The target was an S1 motif domain-containing protein from bacteria.

Target sequence: MTYIFVDFEGYKYWIEVNDEGTALRQVTIDENNITSISCLEPCLADQYVDTENDCEIISKDEFEKVWENAVLPYRKIWNTEKLKYKKGQNISGIIKYFYPQGAVLDLNNGYGCMNIENCREKPLYPGYSVSGIISGYDEKNMWILIENCELEQS

Starting minibinder sequence: SEEERARDIHERFEEAKDEFLESVPESVGNKEEVREKIADAEERFEELYEEAKENLDPEGVYRLSVRKNYFDWLLKKFKRKYLG

Computed backbone of the complex, before any changes:
């Protein structure tokens, strides 16, 4: 895992990048000081991230501080709402957007993440309603993890 | 082939994105022109996305969806910057 900072064209980016150059978490601050967080909106870099050029390498601790400051307003709600979602339950959500990790789902009172294999093998698209089985929690992204997703018939 | 169709659609998506990004700064100060360029870009990307759903396998559409979601977020930021 490599952590980078980029200041480019009035935008500031803090990016967590895996060994394959795929962005996994990102905080973006625009020129008006408005923060976008990859776990809550689709601001994650969508292509290979070159960590060897035109960026500053930062520590994991520096990235984590920026990330935790950005998500802080949502942590209390997350800790309360996740208790309503138990492993093994069937749940429905609407596909919002696709990430390298999988598809982010709107669950009404929170967000989920659908397994990446579902994204690659099934004709499931943004706006579709899906159902699946709760498999756990992604504490870093504040996502309910969901597997075995299938298109819901309307 | 499937790979050739996927490369063609993704390349045309990237070309449309690059063209838009290069063209919007030329219209700073003309909100109606900026509004038109954003609307045209949105239409082009929706057309490419629908073409992908018709012609690519789920993995191909998934990869384009990742790029489209990021670009839709970027358009939202441009609307704030240039249209208020």
């Amino acid at each position: 895992m490599t952590y980078i900072f980029v200041d480019f064209e009035g935008y500031k980016y803090w990016i967590e990048v895996n060994d394959e150059g795929t962005a996994l978490r990102q905080v973006t601050i625009d020129e008006n000081n408005i923060t976008s967080i990859s776990c809550l909106e689709p601001c994650l870099a969508d292509q290979y991230v070159d960590t060897e050029n035109d960026c500053e390498i930062i520590s994991k601790d520096e990235f984590e501080k920026v990330w935790e400051n950005a998500v802080l307003p949502y942590r209390k709600i997350w800790n309360t709402e996740k208790l309503k979602y138990k492993k093994g339950q069937n749940i429905s959500g609407i596909i919002k957007y696709f990430y390298p990790q999988g598809a982010v789902l709107d669950l009404n009172n929170g967000y989920g993440c659908m397994n990446i294999e579902n994204c690659r093998e099934k004709p499931l698209y943004p706006g579709y309603s899906v159902s699946g089985i709760i498999s756990g929690y992604d504490e870093k992204n504040m996502w309910i993890l969901i597997e075995n997703c299938e298109l819901e018939q309307s | 082939s499937e790979e050739e169709r996927a490369r063609d659609i993704h390349e045309r998506f990237e070309e449309a994105k690059d063209e838009f990004l290069e063209s919007v700064p030329e219209s700073v100060g003309n909100k109606e022109e900026v509004r038109e360029k954003i609307a045209d870009a949105e239409e082009r990307f929706e057309e490419l996305y629908e073409e992908a759903k018709e012609n690519l396998d789920p993995e191909g559409v998934y990869r384009l969806s990742v790029r489209k979601n990021y670009f839709d977020w970027l358009l939202k930021k441009f609307k704030r910057k240039y249209l208020g």

Every structure here, and every gain, loss or tie in binding, was computed rather than measured.

In the first trial, Y49->D and E59->R together gave a binder predicted to be much looser than the starting design. The binder's Y49, in helix 2, had grazed target Y125 and P126. Its E59, in helix 3, had rested against target R120, with a hydrogen bond between their backbones. The variant could not be placed reliably on the target, and this trial could not separate the two effects.

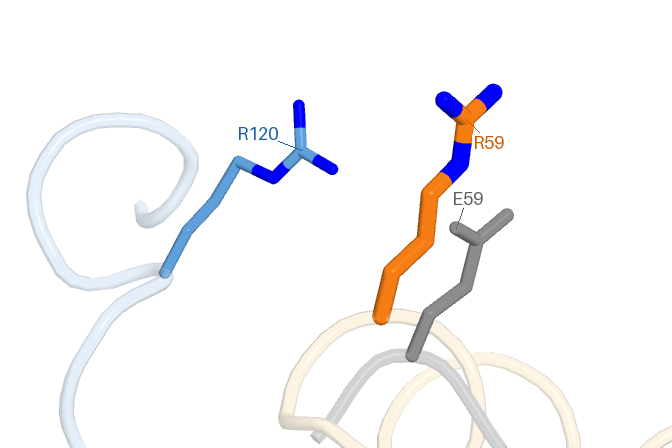
E59->R is shown with target R120; in all close-ups, the old side chain is gray, the new one orange and the target's residues blue. Each close-up shows one of several predicted models, with close polar atoms joined by dashes; some don't hold up in repeat predictions, and the text doesn't count them.

The binder with N69->D and K76->R, both in helix 3, was predicted to fall far short of the best design so far, still the starting one. Binder N69 had lain against target Y97, while K76 had no lasting contact. No dependable pose emerged. Burying a charge beside an aromatic ring may have been costly, but neither change was tested alone.

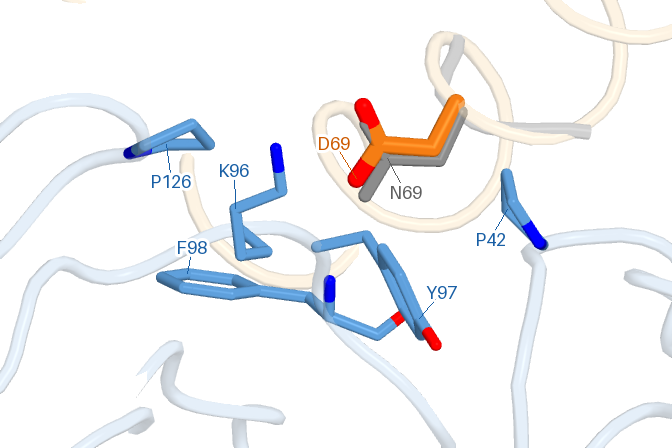
N69->D is overlaid on the earlier pose, with target P42, K96, Y97, F98 and P126.

According to the prediction, E59->R alone made the binder much worse at holding the target. Its placement was again uncertain, but the change put a positive side chain where a negative one had adjoined target R120, so repulsion was a plausible cause. This change could account for the first trial's loss without Y49->D.

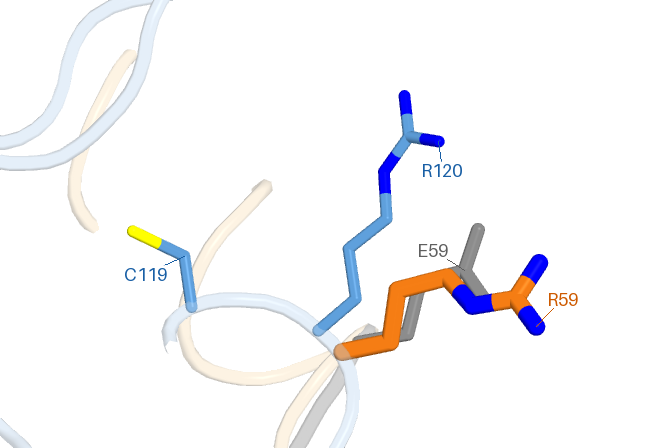
E59->R is overlaid on the earlier pose, with target C119 and R120.

With E14->F and R67->N, the modelled binding was far weaker than that of the best design so far. Binder E14, in helix 1, had hydrogen-bonded to target Q47, and R67, in helix 3, had leaned on target D46. Phenylalanine cannot make that side-chain bond, and asparagine lacks arginine's charge and reach. Either might have mattered, but there was no trustworthy pose to inspect.

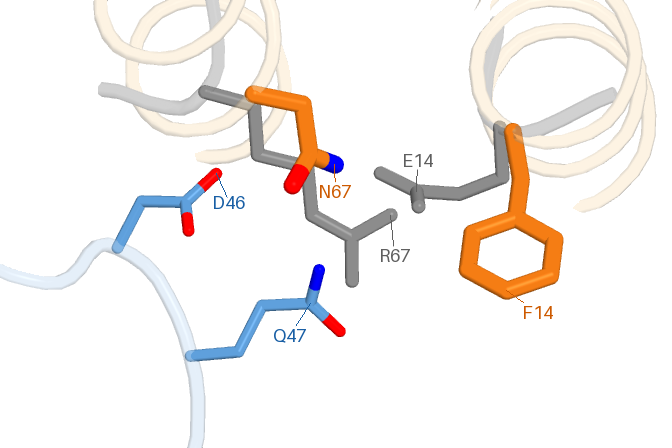
R67->N and E14->F are overlaid on the earlier pose, with target D46 and Q47.

The binder with K53->M was predicted to outbind the best design so far, and took its place. In helix 2, the lysine had lain against target Y125, whereas the methionine settled on target P123. A flexible, uncharged side chain probably suited this nonpolar stretch of loop. Nearby, binder E46 gained a hydrogen bond to target Y125, and binder Y49 and Y62 gained bonds to the backbones of target L124 and G102, respectively. Binder V61 lost its contact with Y125.

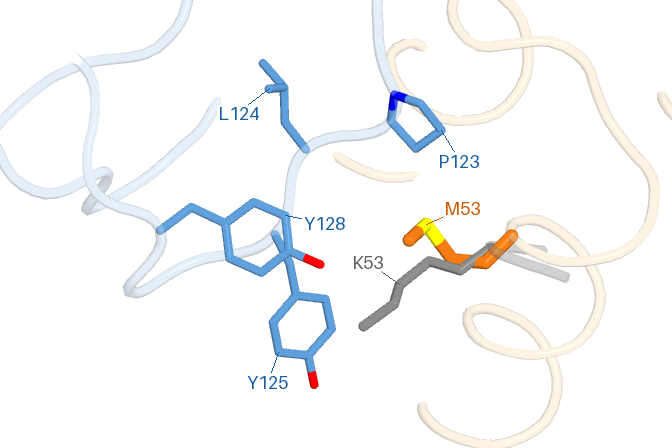
K53->M is shown with target P123, L124, Y125 and Y128.

According to the prediction, P58->E greatly weakened the binder's hold. The proline, early in helix 3, had nestled against target E121, K122 and P123. Proline offers a compact nonpolar surface and restrains the backbone, and glutamate may have disturbed either role. The variant's position was too uncertain to tell.

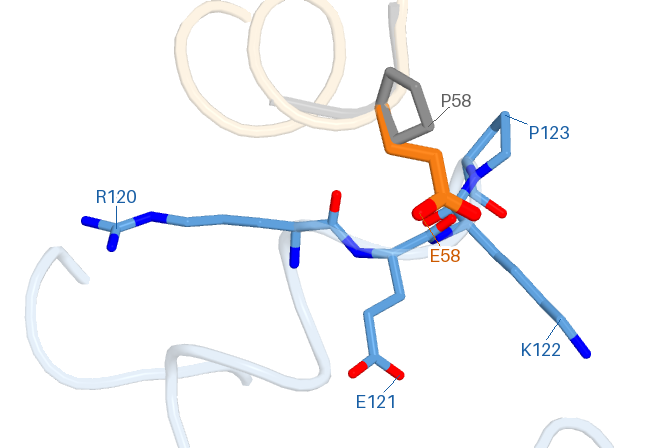
P58->E is overlaid on the earlier pose, with target R120, E121, K122 and P123.

Combining P58->F with N69->I left the binder likely much looser than the best design so far, by the computed ranking. Besides removing the proline, this replaced a binder asparagine that now touched target P42, Y97 and F98 and hydrogen-bonded to the F98 backbone. Isoleucine's side chain cannot form such a bond. No reliable complex was obtained, and the loss could not be assigned to either change.

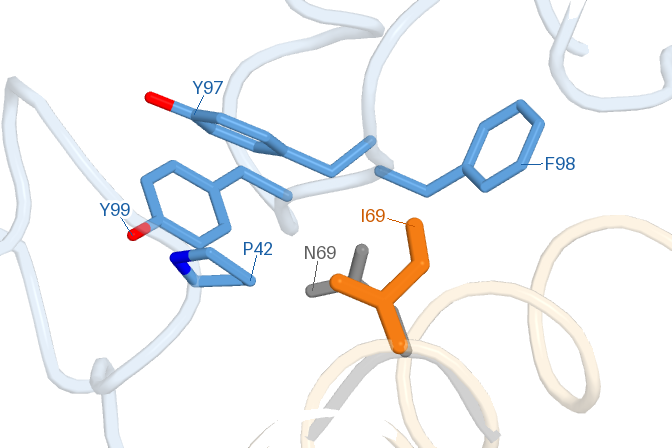
N69->I is overlaid on the earlier pose, with target P42, Y97, F98 and Y99.

The binder with E14->Q and N69->S was predicted to far outperform the best design so far, and both changes were carried forward. Binder E14 had bonded to target Q47 but sat close to the like charge of target D46; neutral Q14 only brushed Q47. Binder S69 kept the hydrogen bond to the target's F98 backbone with less of the surrounding contact, and binder Y62 lost touch with target L124. Relief of repulsion, an easier fit for the small serine, or both could explain the gain.

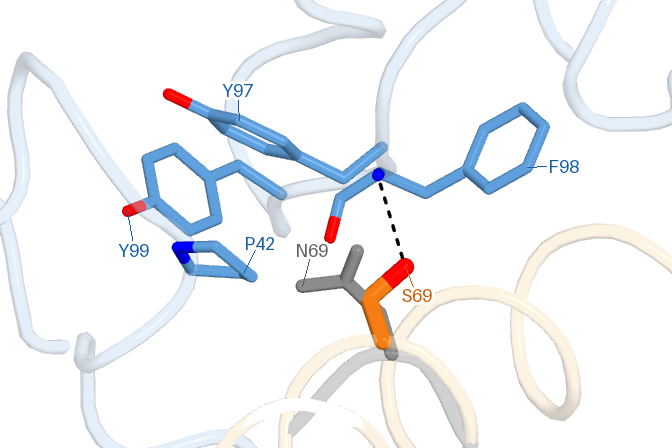
N69->S is shown with target P42, Y97, F98 and Y99.

According to the prediction, R67->V made the binder much worse at holding the target. The arginine had only skimmed target D46 and Q47, and the valine still skimmed D46, so the contacts did little to explain the drop. Perhaps the positive charge helped near D46, or the branched valine suited the helix poorly.

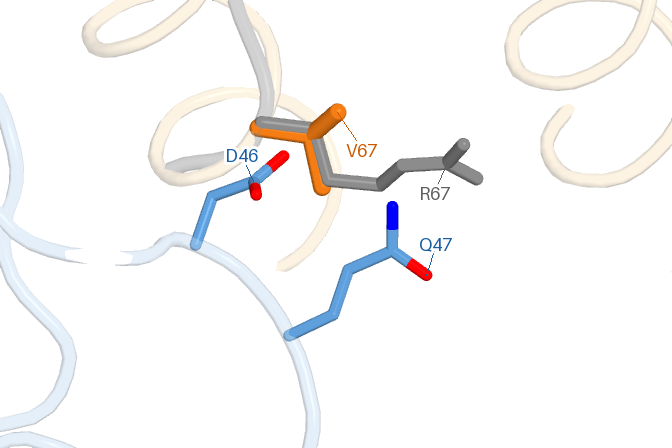
R67->V is shown with target D46 and Q47.

With Y62->N, binding was computed to be far weaker than in the best design so far. This helix 3 tyrosine had fitted among target F98, Y99, G102, I116 and C119, hydrogen-bonding to the backbones of Y99, G102 and A103. The asparagine instead bonded to the backbone of target L124. It was presumably too short to fill the pocket or reach the original partners.

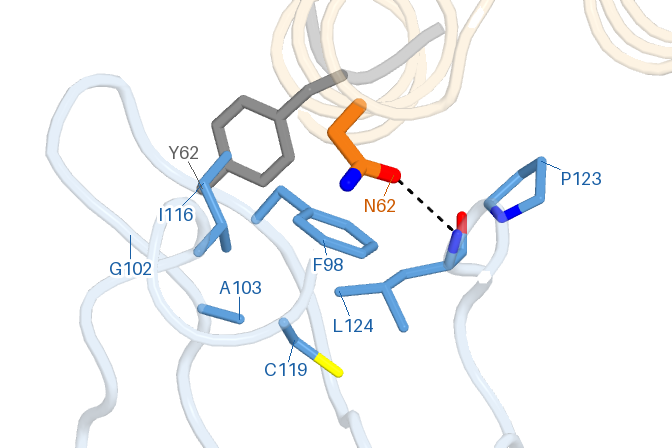
Y62->N is shown with target F98, G102, A103, I116, C119, P123 and L124.

The binder with E59->D was predicted to roughly match the best design so far, and the change was not kept. Aspartate stayed against target R120 and added a salt bridge to it, without a clear benefit. Set beside E59->R, this suggested that charge mattered more here than the length of the acidic side chain.

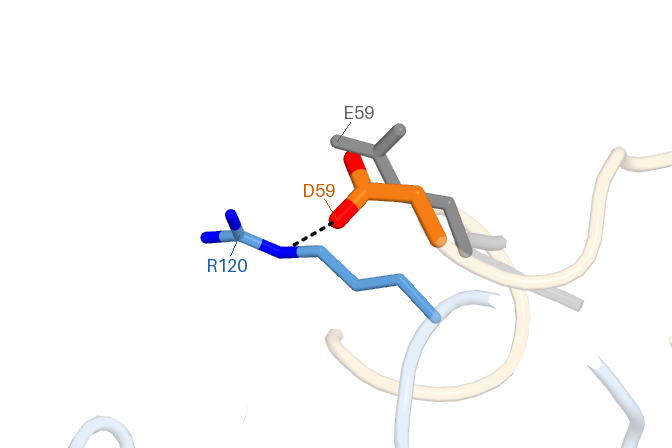
E59->D is shown with target R120.

According to the prediction, Y49->F with R67->Y sharply loosened the binder's grip. Binder F49 still lay against target Y125 but, lacking the hydroxyl, lost the hydrogen bond to the target's L124 backbone. Binder Y67 pressed more closely on target D46 than arginine had, and binder Y70 gained contact with target A45. The added packing apparently did not make up for the missing bond, the missing charge, or both.

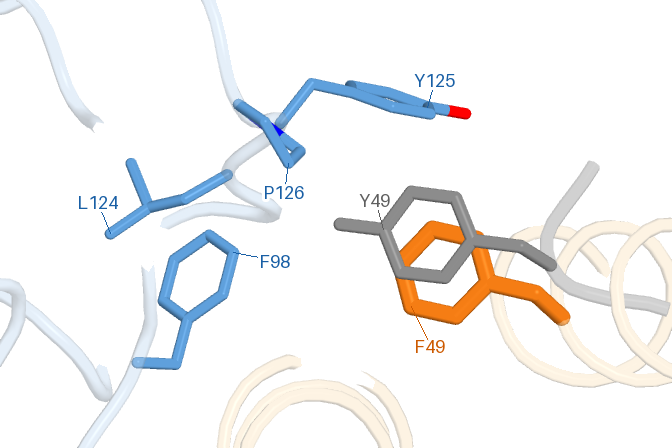
Y49->F is shown with target F98, L124, Y125 and P126.

P58->R gave a binder expected to be much looser than the best design so far. The arginine hydrogen-bonded to the backbone of target E117 but gave up the proline's fit along target R120 through P123. Binder Y62 also lost contact with target C119. As with the earlier replacements here, a larger side chain seemed a poor substitute for the compact ring.

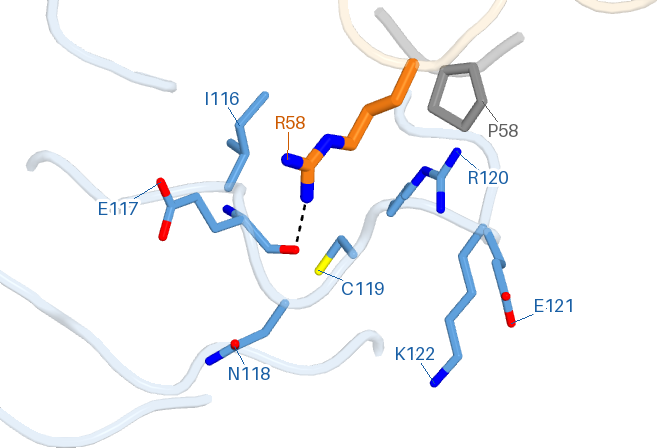
P58->R is shown with target I116, E117, N118, C119, R120, E121 and K122.

The binder with Y62->I was predicted to underperform the best design so far by a wide margin. Isoleucine kept only the contact with target I116 and none of the tyrosine's hydrogen bonds, while binder P58 lost touch with target E121. Taken with Y62->N, this suggested that neither a smaller polar residue nor a smaller nonpolar one could replace a ring tipped with a hydroxyl.

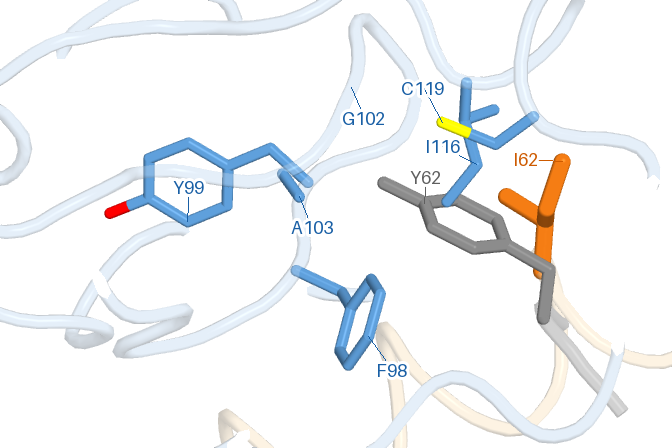
Y62->I is shown with target F98, Y99, G102, A103, I116 and C119.

According to the prediction, R67->A with K81->E made the binder worse at holding the target. Binder A67 made only glancing contact with target D46. Near the end of helix 3, K81 had formed a salt bridge with target E31; E81 put a like charge there instead, though it hydrogen-bonded to target Y11. Binder Q14 also gained a bond to target Q47. Each change removed a positive charge near a target acid, so either could have contributed.

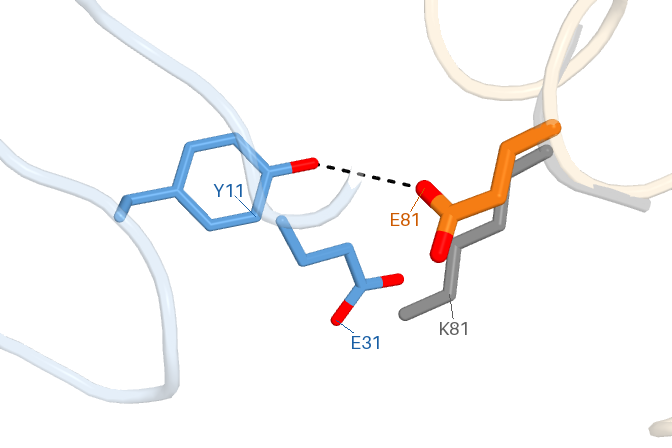
K81->E is shown with target Y11 and E31.

With S65->G, the binder was predicted to be tighter than the best design so far, and the change was kept. The helix 3 serine had rested on target F98, which the glycine scarcely met. Meanwhile, binder Y49 gained contact with target P126, and binder M53 with target Y125. Glycine usually destabilizes a helix, but removing the side chain may have let helix 2 settle closer to this target loop.

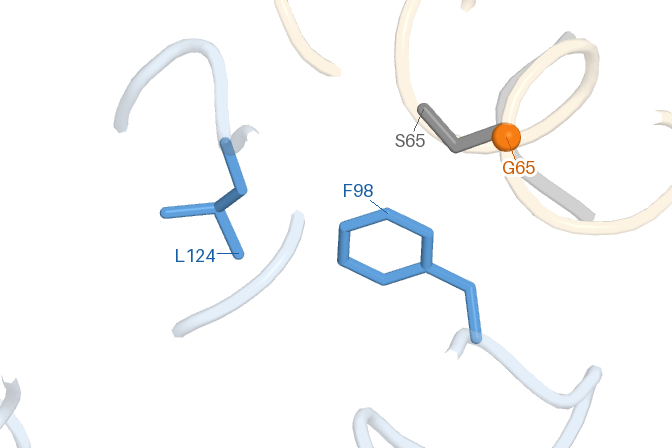
S65->G is shown with target F98 and L124.

The binder with S69->F was predicted to bind far more weakly than the best design so far. The ring reached target F98 and P126, but the serine's contact with target Y97 and its bond to the F98 backbone disappeared. Binder Y49, M53 and W73 lost packing against target P126, P123 and E41, respectively. Binder E59 gained a salt bridge to target R120 and binder Y62 touched target A103, yet on balance the bulk seemed to unsettle the interface.

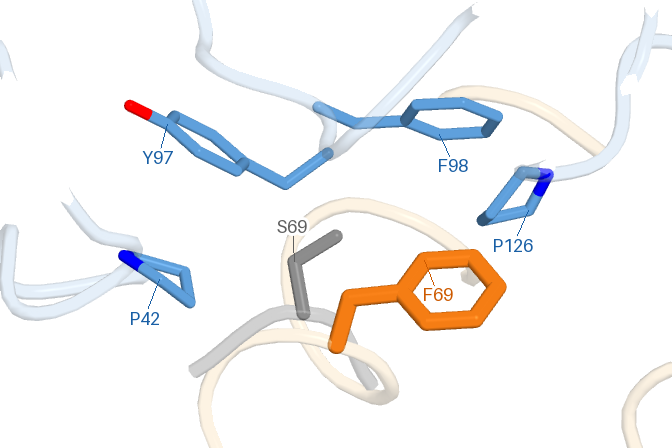
S69->F is shown with target P42, Y97, F98 and P126.

According to the prediction, Y49->F with S69->Q made the binder's hold much poorer. Binder F49 kept target Y125 but lost P126 and the bond to the L124 backbone. Binder Q69 lay against target P42 and Y97 without bonding to the F98 backbone. Binder V61 and W73 lost packing against target P123 and E41, respectively, while binder Y70 gained target A45. Both changes removed backbone hydrogen bonds, and their separate costs remained unknown.

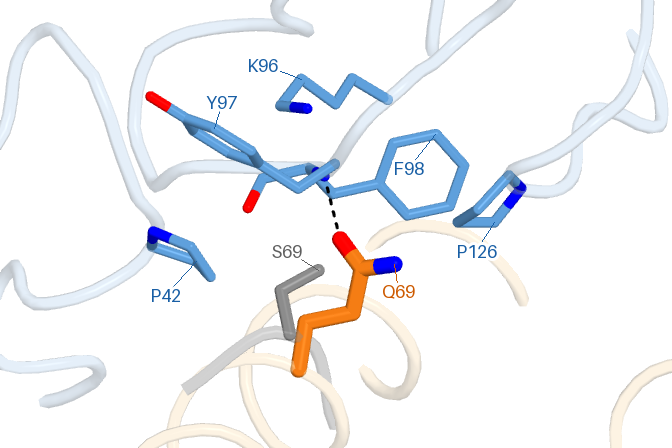
S69->Q is shown with target P42, K96, Y97, F98 and P126.

The best design overall carried E14->Q, K53->M, S65->G and N69->S. It was predicted to bind far better than the starting design, with a confidently modelled interface.

Final sequence: SEEERARDIHERFQEAKDEFLESVPESVGNKEEVREKIADAEERFEELYEEAMENLDPEGVYRLGVRKSYFDWLLKKFKRKYLG

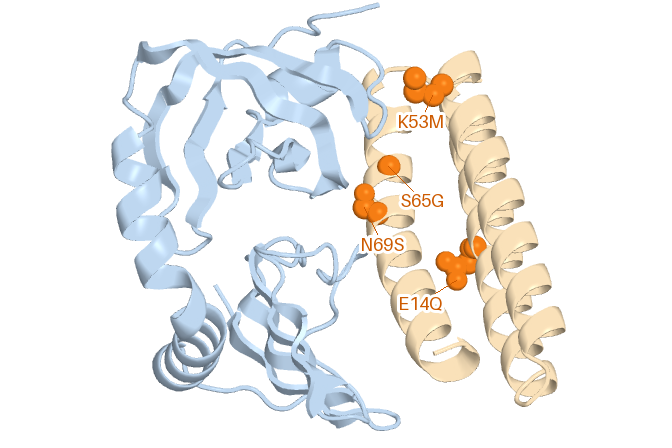
The final complex is shown with the target pale blue, the binder pale orange and the side chains that differ from the start as orange spheres.

The predictions favored a binder whose helix 3 carried most of the interface. They called for tyrosine at binder position 62, filling the pocket by target F98 and I116 and bonding to its backbone, and proline at 58 against target R120 through P123. Near target F98 they preferred small residues: glycine at 65, and at 69 a serine able to bond to the backbone. In helix 2, methionine at 53 suited target P123 and Y125. Tyrosine at 49 bonded to the target's L124 backbone, though it was never changed alone. Binder V66, Y70 and W73 covered the target's E41 to D46 loop, but were never varied.

Among charged residues, the predictions favored an acid at binder 59 beside target R120 and arginine at 67, which ended in a salt bridge with target D46. With less direct support, they also favored a neutral residue at 14 and lysine at 81 facing target E31; the untested K77 paired with target D30. They argued against placing like charges together, shrinking binder Y62, enlarging binder positions 58 or 69, and trading hydrogen bonds to the target's backbone for extra bulk.